# Side-chain replacements in a minibinder against an HflD homolog

The starting design was a helical minibinder of 76 residues, set against the high frequency lysogenization protein HflD homolog from Saccharophagus degradans. All structures and outcomes described here were predicted by computation, and none was verified by measurement.

Target sequence: MSKSWRELTIAFAGIVLATKQVAQLAKTGYLKTDEFETSVRSLFERNPASTEATYGSGHNLAEAFEELEKLLNNHRDPRNADLLRYVLGVLHLQKKLIKRKEMLYVIGNRLEKAETQAQHFGITHDNVISNIAEIYTDTLSKFPYRIQVTGEATYLQQTRVASQIRVLLLAAIRSATLWRQLGGSRWQLLLYRNQMAKHTHELYLEFKR

Starting design: SDFEEDIDEAVEARREADPAEAREIVRAAFNVLEHDDDDVAGLLALRVLQRYFRGDQRMRRRARRARRRFRRRRAQ

This is the structural model for those sequences.
């Protein structure tokens, strides 16, 4: 096969991981620290040894593969509507972002600075997360299109939750960028949906152990 | 629109593909029309095939037949 469906599916699962975490935070106000760390760490992985190493290991994507398979097999199910909307919004914003070289430069430079802070203070330290969230606000939030996050107002009004959501949306866009660098395109999701679902199931079985 | 961009990208991908990849894209589009029940996927598949086979009446007729079968499945 001239395309690596394994690598494409892993990168796309990274999008689903971060957007599912957005949905969970918006509705419950809670996300386990180790799960959040997986998405934050992916922002700093510039030259991973493998596609799954972007996320530490493919085992950190096991639930994302399960969720991706549900989305691919049941995309019209109302229970998937928020997740599907976030995923499609991320793909849309990523296409806009890649045309703005000045924004890409700003994001890259500020992520390097945040990585240096993370090495000193910890990758989920409040100041590190706040600085990464500001990158999103100063760049991606400037587009006319915005991903509307739906959930409980009591959580969405908290600065901590809003910052975590912005960090996760940036992580999703980073995974979408990786996915496109690997040769991913939206039309593939429509024409090859069943094939992708089969690869996703195989990856889930591989990494759930 | 994003959908029209999807069509344009699929057409460009086939134009740039080697012969084996080009055949795979065509096969996938016909497979959608013949077996999938998703309206958006079906429309994309049809539009991509119509673009690929501009001037090829045999393949365009095949695509229209596949679309008619797709629409009949949707009506049931």
């Amino acid at each position: 096969m001239s395309k690596s469906w394994r690598e494409l599916t892993i990168a796309f699962a990274g999008i689903v991981l971060a957007t599912k975490q957005v949905a969970q935070l918006a509705k419950t106000g809670y996300l386990k620290t180790d799960e959040f760390e997986t998405s934050v760490r992916s922002l700093f992985e510039r030259n991973p040894a493998s596609t799954e190493a972007t996320y530490g290991s493919g085992h950190n994507l096991a639930e994302a593969f399960e969720e991706l398979e549900k989305l691919l097999n049941n995309h019209r199910d109302p229970r998937n509507a928020d997740l599907l909307r976030y995923v499609l919004g991320v793909l849309h914003l990523q296409k806009k972002l890649i045309k703005r070289k000045e924004m890409l430069y700003v994001i890259g430079n500020r992520l390097e600075k945040a990585e240096t802070q993370a090495q000193h203070f910890g990758i989920t330290h409040d100041n590190v997360i706040s600085n990464i969230a500001e990158i999103y606000t100063d760049t991606l939030s400037k587009f006319p299109y915005r991903i509307q996050v739906t959930g409980e107002a009591t959580y969405l009004q908290q600065t901590r939750v809003a910052s975590q959501i912005r960090v996760l949306l940036l992580a999703a866009i980073r995974s979408a960028t990786l996915w496109r660098q690997l040769g991913g395109s939206r039309w593939q999701l429509l024409l090859y949906r069943n094939q992708m679902a089969k690869h996703t199931h195989e990856l889930y079985l591989e990494f759930k152990r | 629109s994003d959908f029209e961009e999807d069509i344009d990208e699929a057409v460009e991908a086939r134009r740039e593909a080697d012969p084996a990849e080009a055949r795979e894209i065509v096969r996938a589009a016909f497979n959608v029309l013949e077996h999938d029940d998703d309206d958006v996927a079906g429309l994309l598949a049809l539009r991509v095939l119509q673009r690929y086979f501009r001037g090829d009446q045999r393949m365009r007729r095949r695509a229209r037949r596949a679309r008619r079968r797709f629409r009949r499945r949707r009506a049931q």

Along the binder's first helix, D2, E5, D6 and E9 faced target H92, K95 and R186. Nonpolar side chains from the first three helices covered target W187, L190, L191 and Y192, while the binder's loop residues D36, D37 and D38 met target R193, R76 and H75, respectively. Below, residues belong to the binder unless marked as the target's.

## Trial 1: I7→V and A20→E

Neither I7 in the first helix nor A20 in the second had a lasting contact with the target. Replacing them was predicted to be tolerated, with no clear gain, and the starting design was retained. V7 and E20 also stayed out of the interface, which probably explains the indifference to a lost methyl group and an added charge.

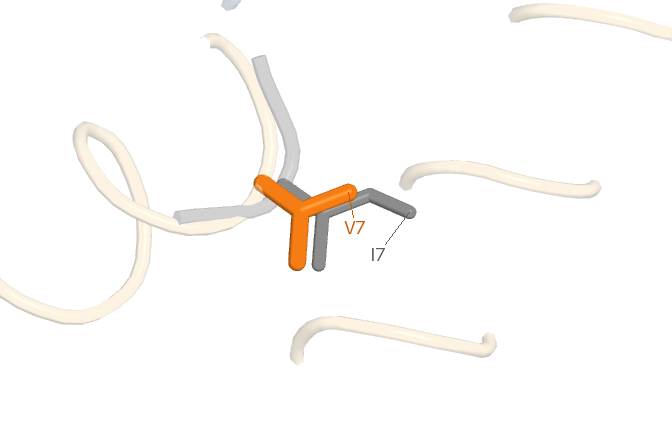
The I7→V site, with the old side chain in gray and the new in orange; target residues, blue in the close-ups, are too distant to appear here. Dashes in these pictures mark polar contacts in a single prediction; some don't hold up in repeat predictions, and the text doesn't count them.

## Trial 2: E9→M and E24→R

E9 had formed a salt bridge with target K95, and E24, in the second helix, had rested against target Y192. The variant was a far poorer predicted binder than the starting design. M9 found no stable partner, R24 only grazed target M1 and Y192, and the bridges from D2 to target R186 and E5 to target K95 disappeared. Removing negative charge near a basic surface may have been responsible, although the replacements were not separated.

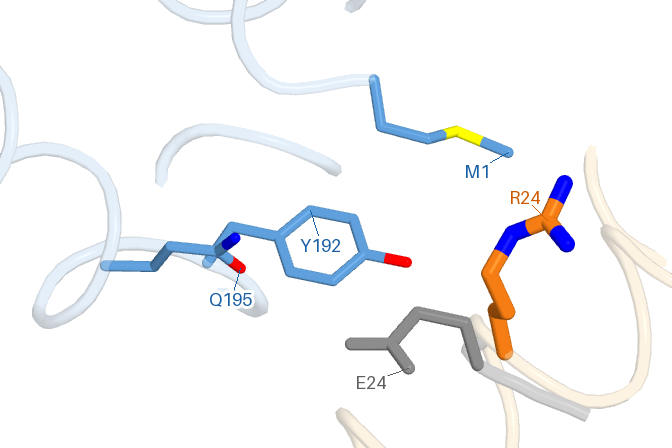
E24→R with target M1, Y192 and Q195.

## Trial 3: D2→L and E5→Q

Near the start of the first helix, D2 had made a hydrogen bond to target H92 and a salt bridge to target R186, while E5 had paired with target K95. Their replacement brought a large predicted loss. The binder could no longer be placed reliably, so no new contacts could be assigned. Neither leucine nor glutamine can form a salt bridge, which suggests that one or both acids had helped to position the helix.

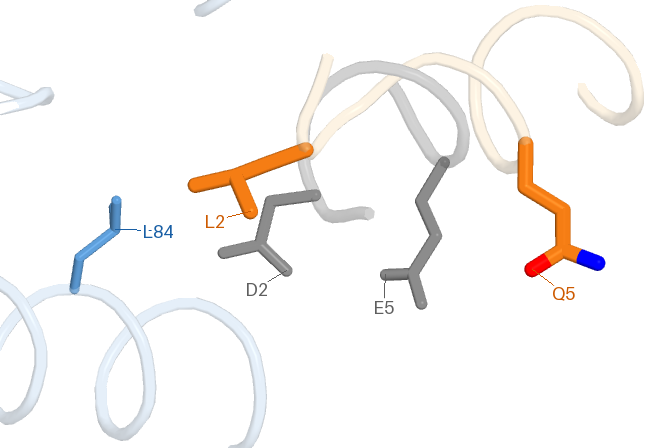
D2→L and E5→Q with target L84, the old binder overlaid on the new pose.

## Trial 4: A10→I and L44→F

A10 in the first helix had touched target W187, and L44 in the third had lain against target W187, L190 and L191. With both enlarged, the modelled interaction was about as strong as before, and the pair was not carried forward. I10 and F44 kept the same partners, while E9 exchanged its bridge to target K95 for a hydrogen bond to target S185. The hydrophobic patch apparently accommodated the added bulk without rewarding it.

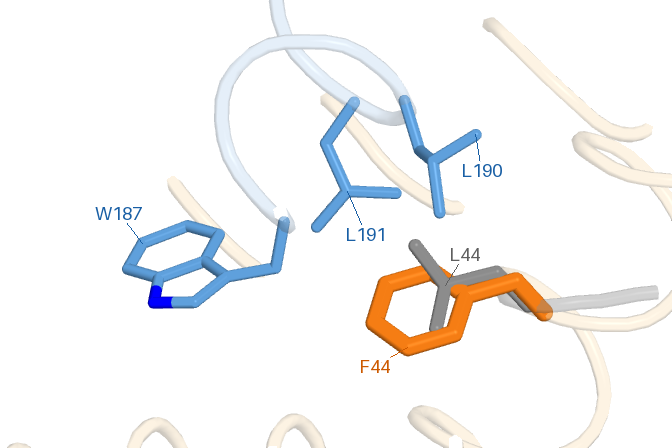
L44→F beside target W187, L190 and L191.

## Trial 5: E34→R

This replacement reversed the charge of a second-helix residue that had no regular partner on the target. The variant probably underperformed the starting design in silico. R34 also lacked a partner; elsewhere, D39 gained a bridge to target R76 and E24 left target Y192. These contacts did not clearly explain the result, though weaker long-range attraction to the basic site is possible.

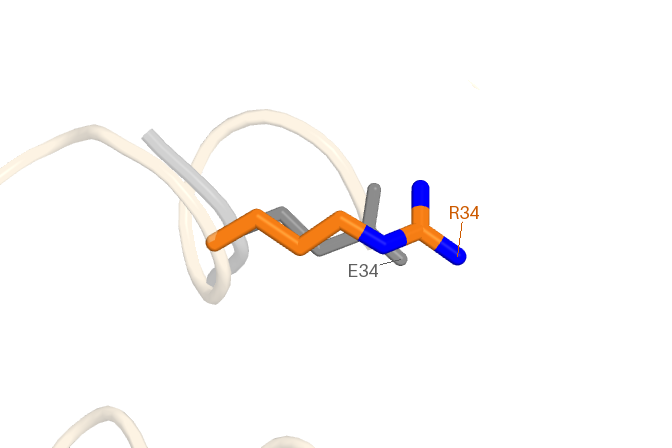
E34→R, with no target residue near enough to draw.

## Trial 6: E24→K and D37→N

E24 had leaned on target Y192, and D37 in the loop had formed a salt bridge with target R76. The modelled interaction became much weaker. K24 and N37 kept only marginal contact with those partners, and both A13 and L44 lost their packing against target W187. As in trial 2, a shift toward positive charge may have disturbed the fit, but neither replacement could be blamed alone.

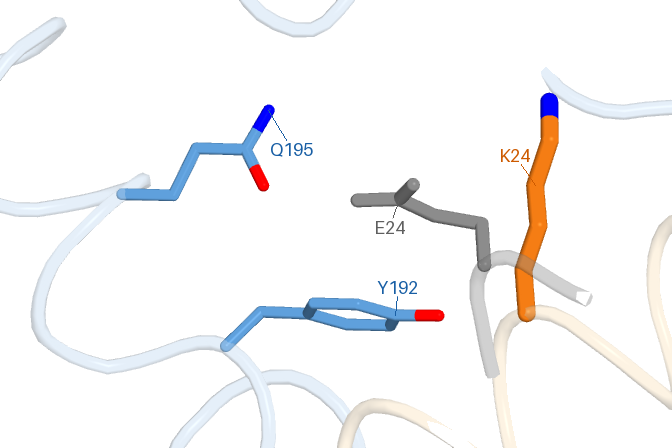
E24→K with target Y192 and Q195.

## Trial 7: D2→T and D6→Y

Both aspartates had formed salt bridges with target R186, and D2 had also bonded to target H92. Replacing them was predicted to be severely damaging. No dependable binding arrangement emerged for the variant. A likely reason was the removal of the carboxylates around the target arginine, although the bulk of tyrosine could also have interfered.

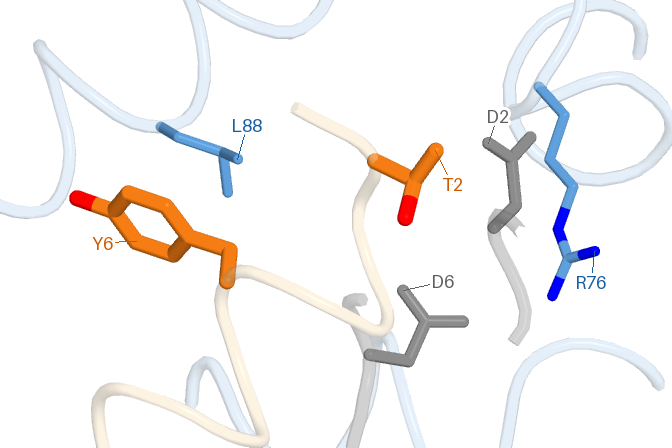
D2→T and D6→Y with target R76 and L88, the old binder superimposed on the new pose.

## Trial 8: A10→M and R74→Y

A10 had sat against target W187, whereas R74 in the fourth helix had made no persistent contact. In silico, this variant underperformed the starting design by a wide margin. M10 still reached target W187 and Y74 remained unengaged, but A13 lost the tryptophan and F3 settled against target L88, R186 and L190. The long methionine may have shifted the first helix in a way that the shorter isoleucine of trial 4 did not, though an effect of Y74 could not be excluded.

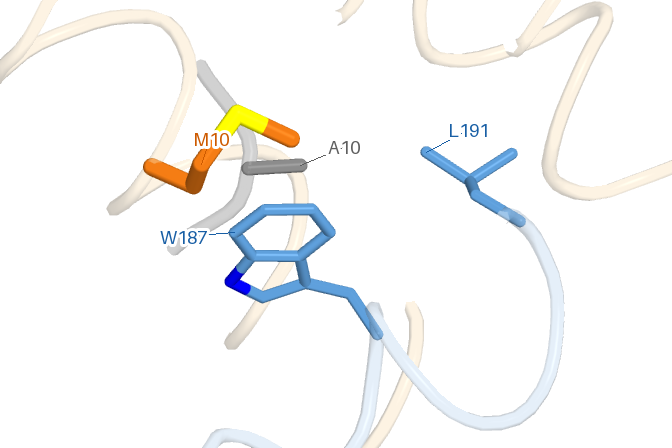
A10→M next to target W187 and L191.

## Trial 9: L46→F and R67→Y

L46 in the third helix and R67 in the fourth had both lacked stable target contacts. The aromatic replacements produced a predicted gain, and this variant became the best design so far. Neither F46 nor Y67 engaged the target, so the contacts offered no explanation. One or both rings may have improved packing within the binder.

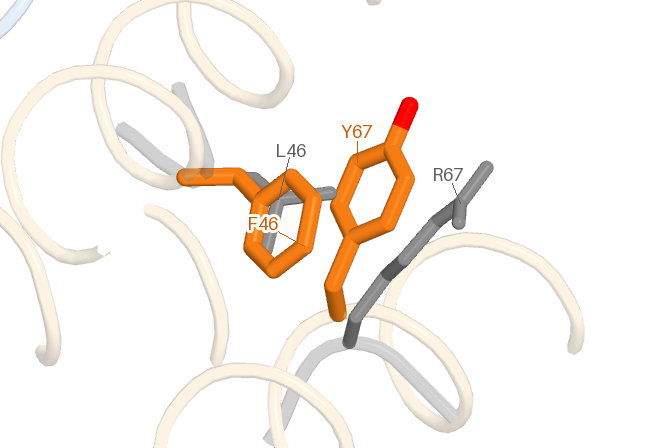
L46→F and R67→Y, with no target residue within drawing distance.

## Trial 10: I25→M and D37→V

In the best design so far, I25 of the second helix lay against target W187, and D37 had a backbone hydrogen bond with target R76. Changing both gave a much poorer predicted binder. M25 reached target L191 as well as W187, but V37 only brushed target R76, and E5 and E9 lost their bridges to target K95. The wider nonpolar contact apparently could not offset the polar losses, whichever replacement caused them.

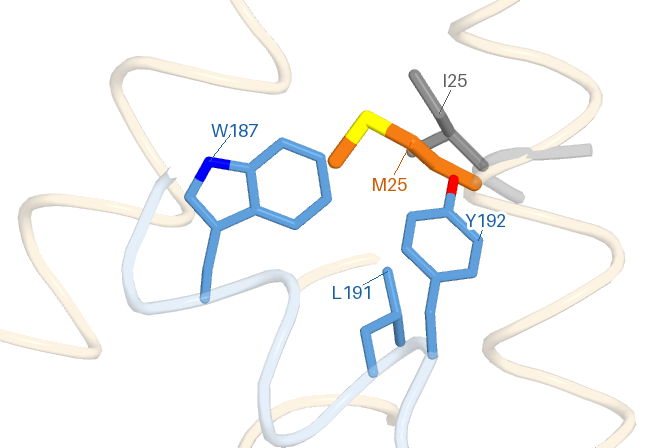
I25→M with target W187, L191 and Y192.

## Trial 11: D38→N

The loop residue D38 had rested against target H75 and formed a hydrogen bond with it. Exchanging its acid for an amide caused a large predicted loss. N38 preserved both interactions, yet A13 lost contact with target W187 and L44 with target L191. Because asparagine nearly matches aspartate in shape, the negative charge probably mattered, plausibly through attraction to nearby target R76 and R193.

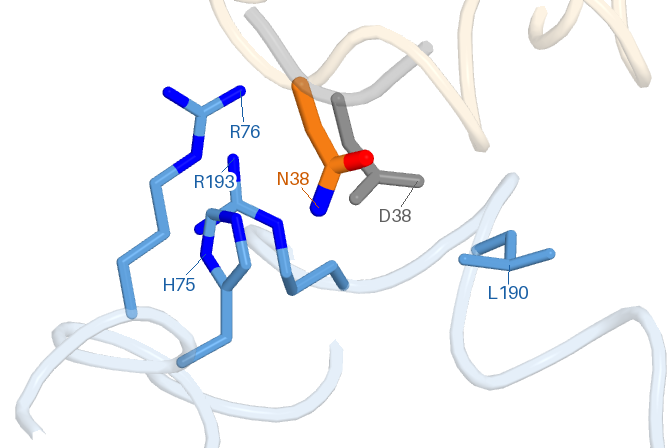
D38→N among target H75, R76, L190 and R193.

## Trial 12: E21→R

E21 in the second helix had made only glancing contact with target M1, S2 and K3. Arginine was predicted to be advantageous and joined F46 and Y67 in the best design so far. R21 formed a hydrogen bond to target Y192, and D38 gained a salt bridge with target R76. The reach of arginine and its ability to donate hydrogen bonds may have suited this edge of the interface.

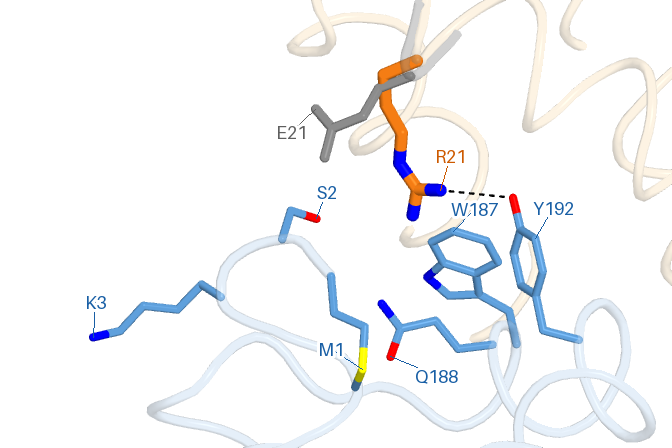
E21→R with target M1, S2, K3, W187, Q188 and Y192.

## Trial 13: D6→T and I25→V

D6 had packed and paired with target R186, while I25 had touched target W187. Relative to the best design so far, the modelled interaction weakened sharply. T6 contacted target R186 and W187 without a salt bridge, and V25 kept its partner, but E5 and E9 parted from target K95. Disruption of the first helix's charge pairing would fit trial 7, although the smaller valine may have contributed.

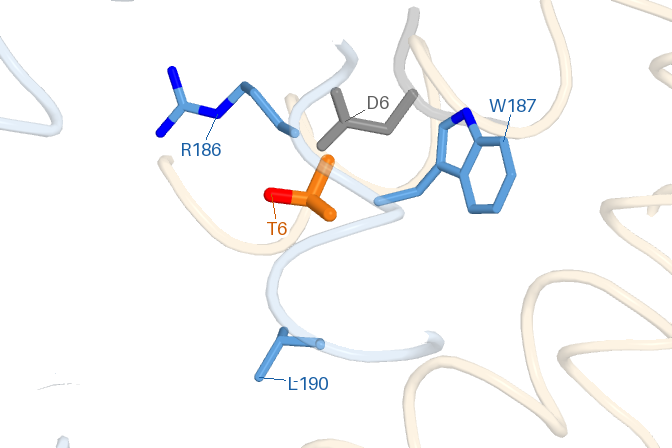
D6→T beside target R186, W187 and L190.

## Trial 14: I7→V and D37→N

I7 still lay outside the interface, and D37 by now only skimmed target R76. The variant underperformed the best design so far in silico. Neither new residue held a target contact, and the hydrogen bonds from D2 to target H92 and R21 to target Y192 were lost. Since V7 had been tolerated in trial 1, albeit in another combination, the missing loop charge was the likelier cause.

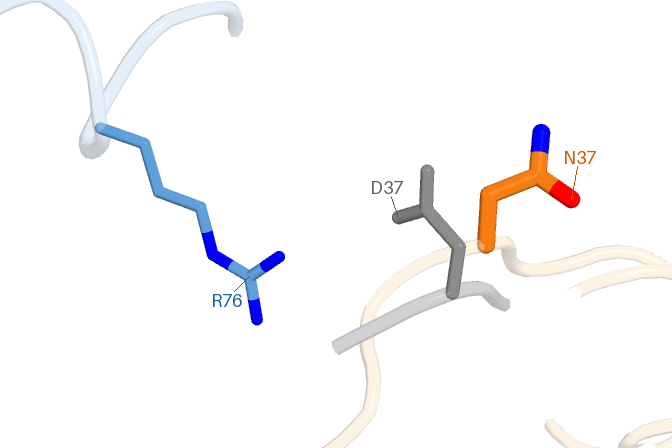
D37→N with target R76.

## Trial 15: D2→T

D2, which lay against target H92 and hydrogen-bonded to it, was here replaced alone. A large predicted loss followed. The binder's placement became uncertain, as in both earlier trials that removed this aspartate. Threonine can form hydrogen bonds but is neutral and branched, so the charge or geometry of the carboxylate appeared necessary to hold this end of the helix.

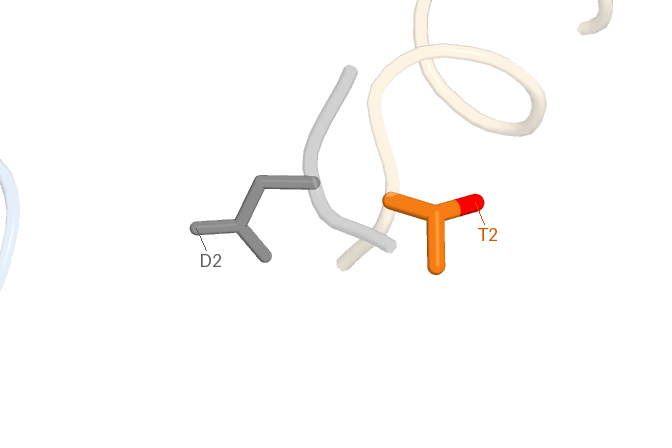
D2→T, with the old binder laid over the new pose and no target residue close enough to show.

## Trial 16: R14→I and R21→E

R14 in the first helix had no consistent target contact, and R21, here returned to its original glutamate, had bonded to target Y192. The pair slightly outperformed the best design so far in silico and was kept. I14 did not engage the target, and E21 gave up the hydrogen bond for faint contact with target M1 and S2, so the contacts did not account for the gain. Given trial 12, I14 may have compensated for the reversion, perhaps by removing a positive charge.

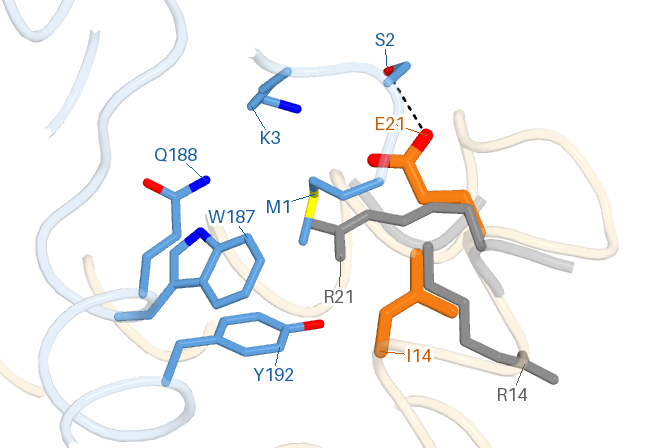
R14→I and R21→E with target M1, S2, K3, W187, Q188 and Y192.

## The design carrying R14→I, L46→F and R67→Y

The best design overall came from trial 16 and was a far better predicted binder than the start, with a confidently modelled interface. Position 21 had reverted, and none of the three remaining replacements made a stable target contact.

Final design: SDFEEDIDEAVEAIREADPAEAREIVRAAFNVLEHDDDDVAGLLAFRVLQRYFRGDQRMRRRARRAYRRFRRRRAQ

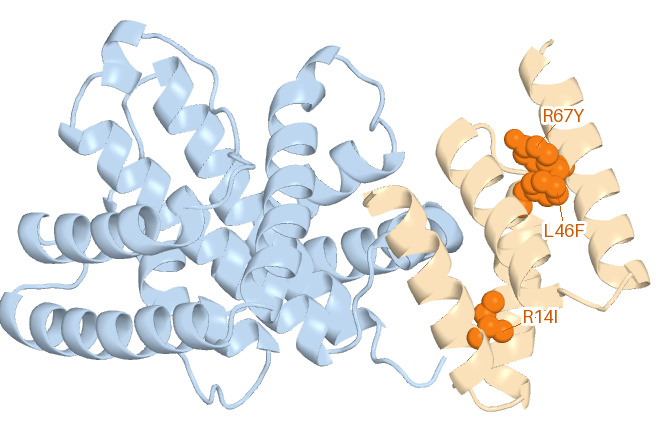
The whole final complex, with the target in pale blue, the binder in pale orange and the side chains of R14→I, L46→F and R67→Y as orange spheres.

## What the predictions favored

The predictions favored acidic side chains on either side of a nonpolar center. The clearest cases were D2, facing target H92 and R186, and D38, facing target H75 and R76, where single neutral replacements caused large predicted losses. Paired replacements gave less direct support for acids at position 6, near target R186, at 5 and 9, near target K95, and at 24 and 37. D36 paired with target R193 but was never varied.

In the center, the small or aliphatic A10, A13, I25, A28, V32, V40, A41 and L44 covered target W187, L190, L191 and Y192. Extra bulk there brought no predicted gain: I10 with F44 was tolerated, and methionine at 10 or 25 appeared only in much poorer predicted binders. Position 21 accepted either charge. Overall, the predictions favored preserving the nonpolar face, avoiding neutral or basic replacements of the acids that flank it in the first helix and loop, and seeking gains from hydrophobic or aromatic residues outside the contact surface.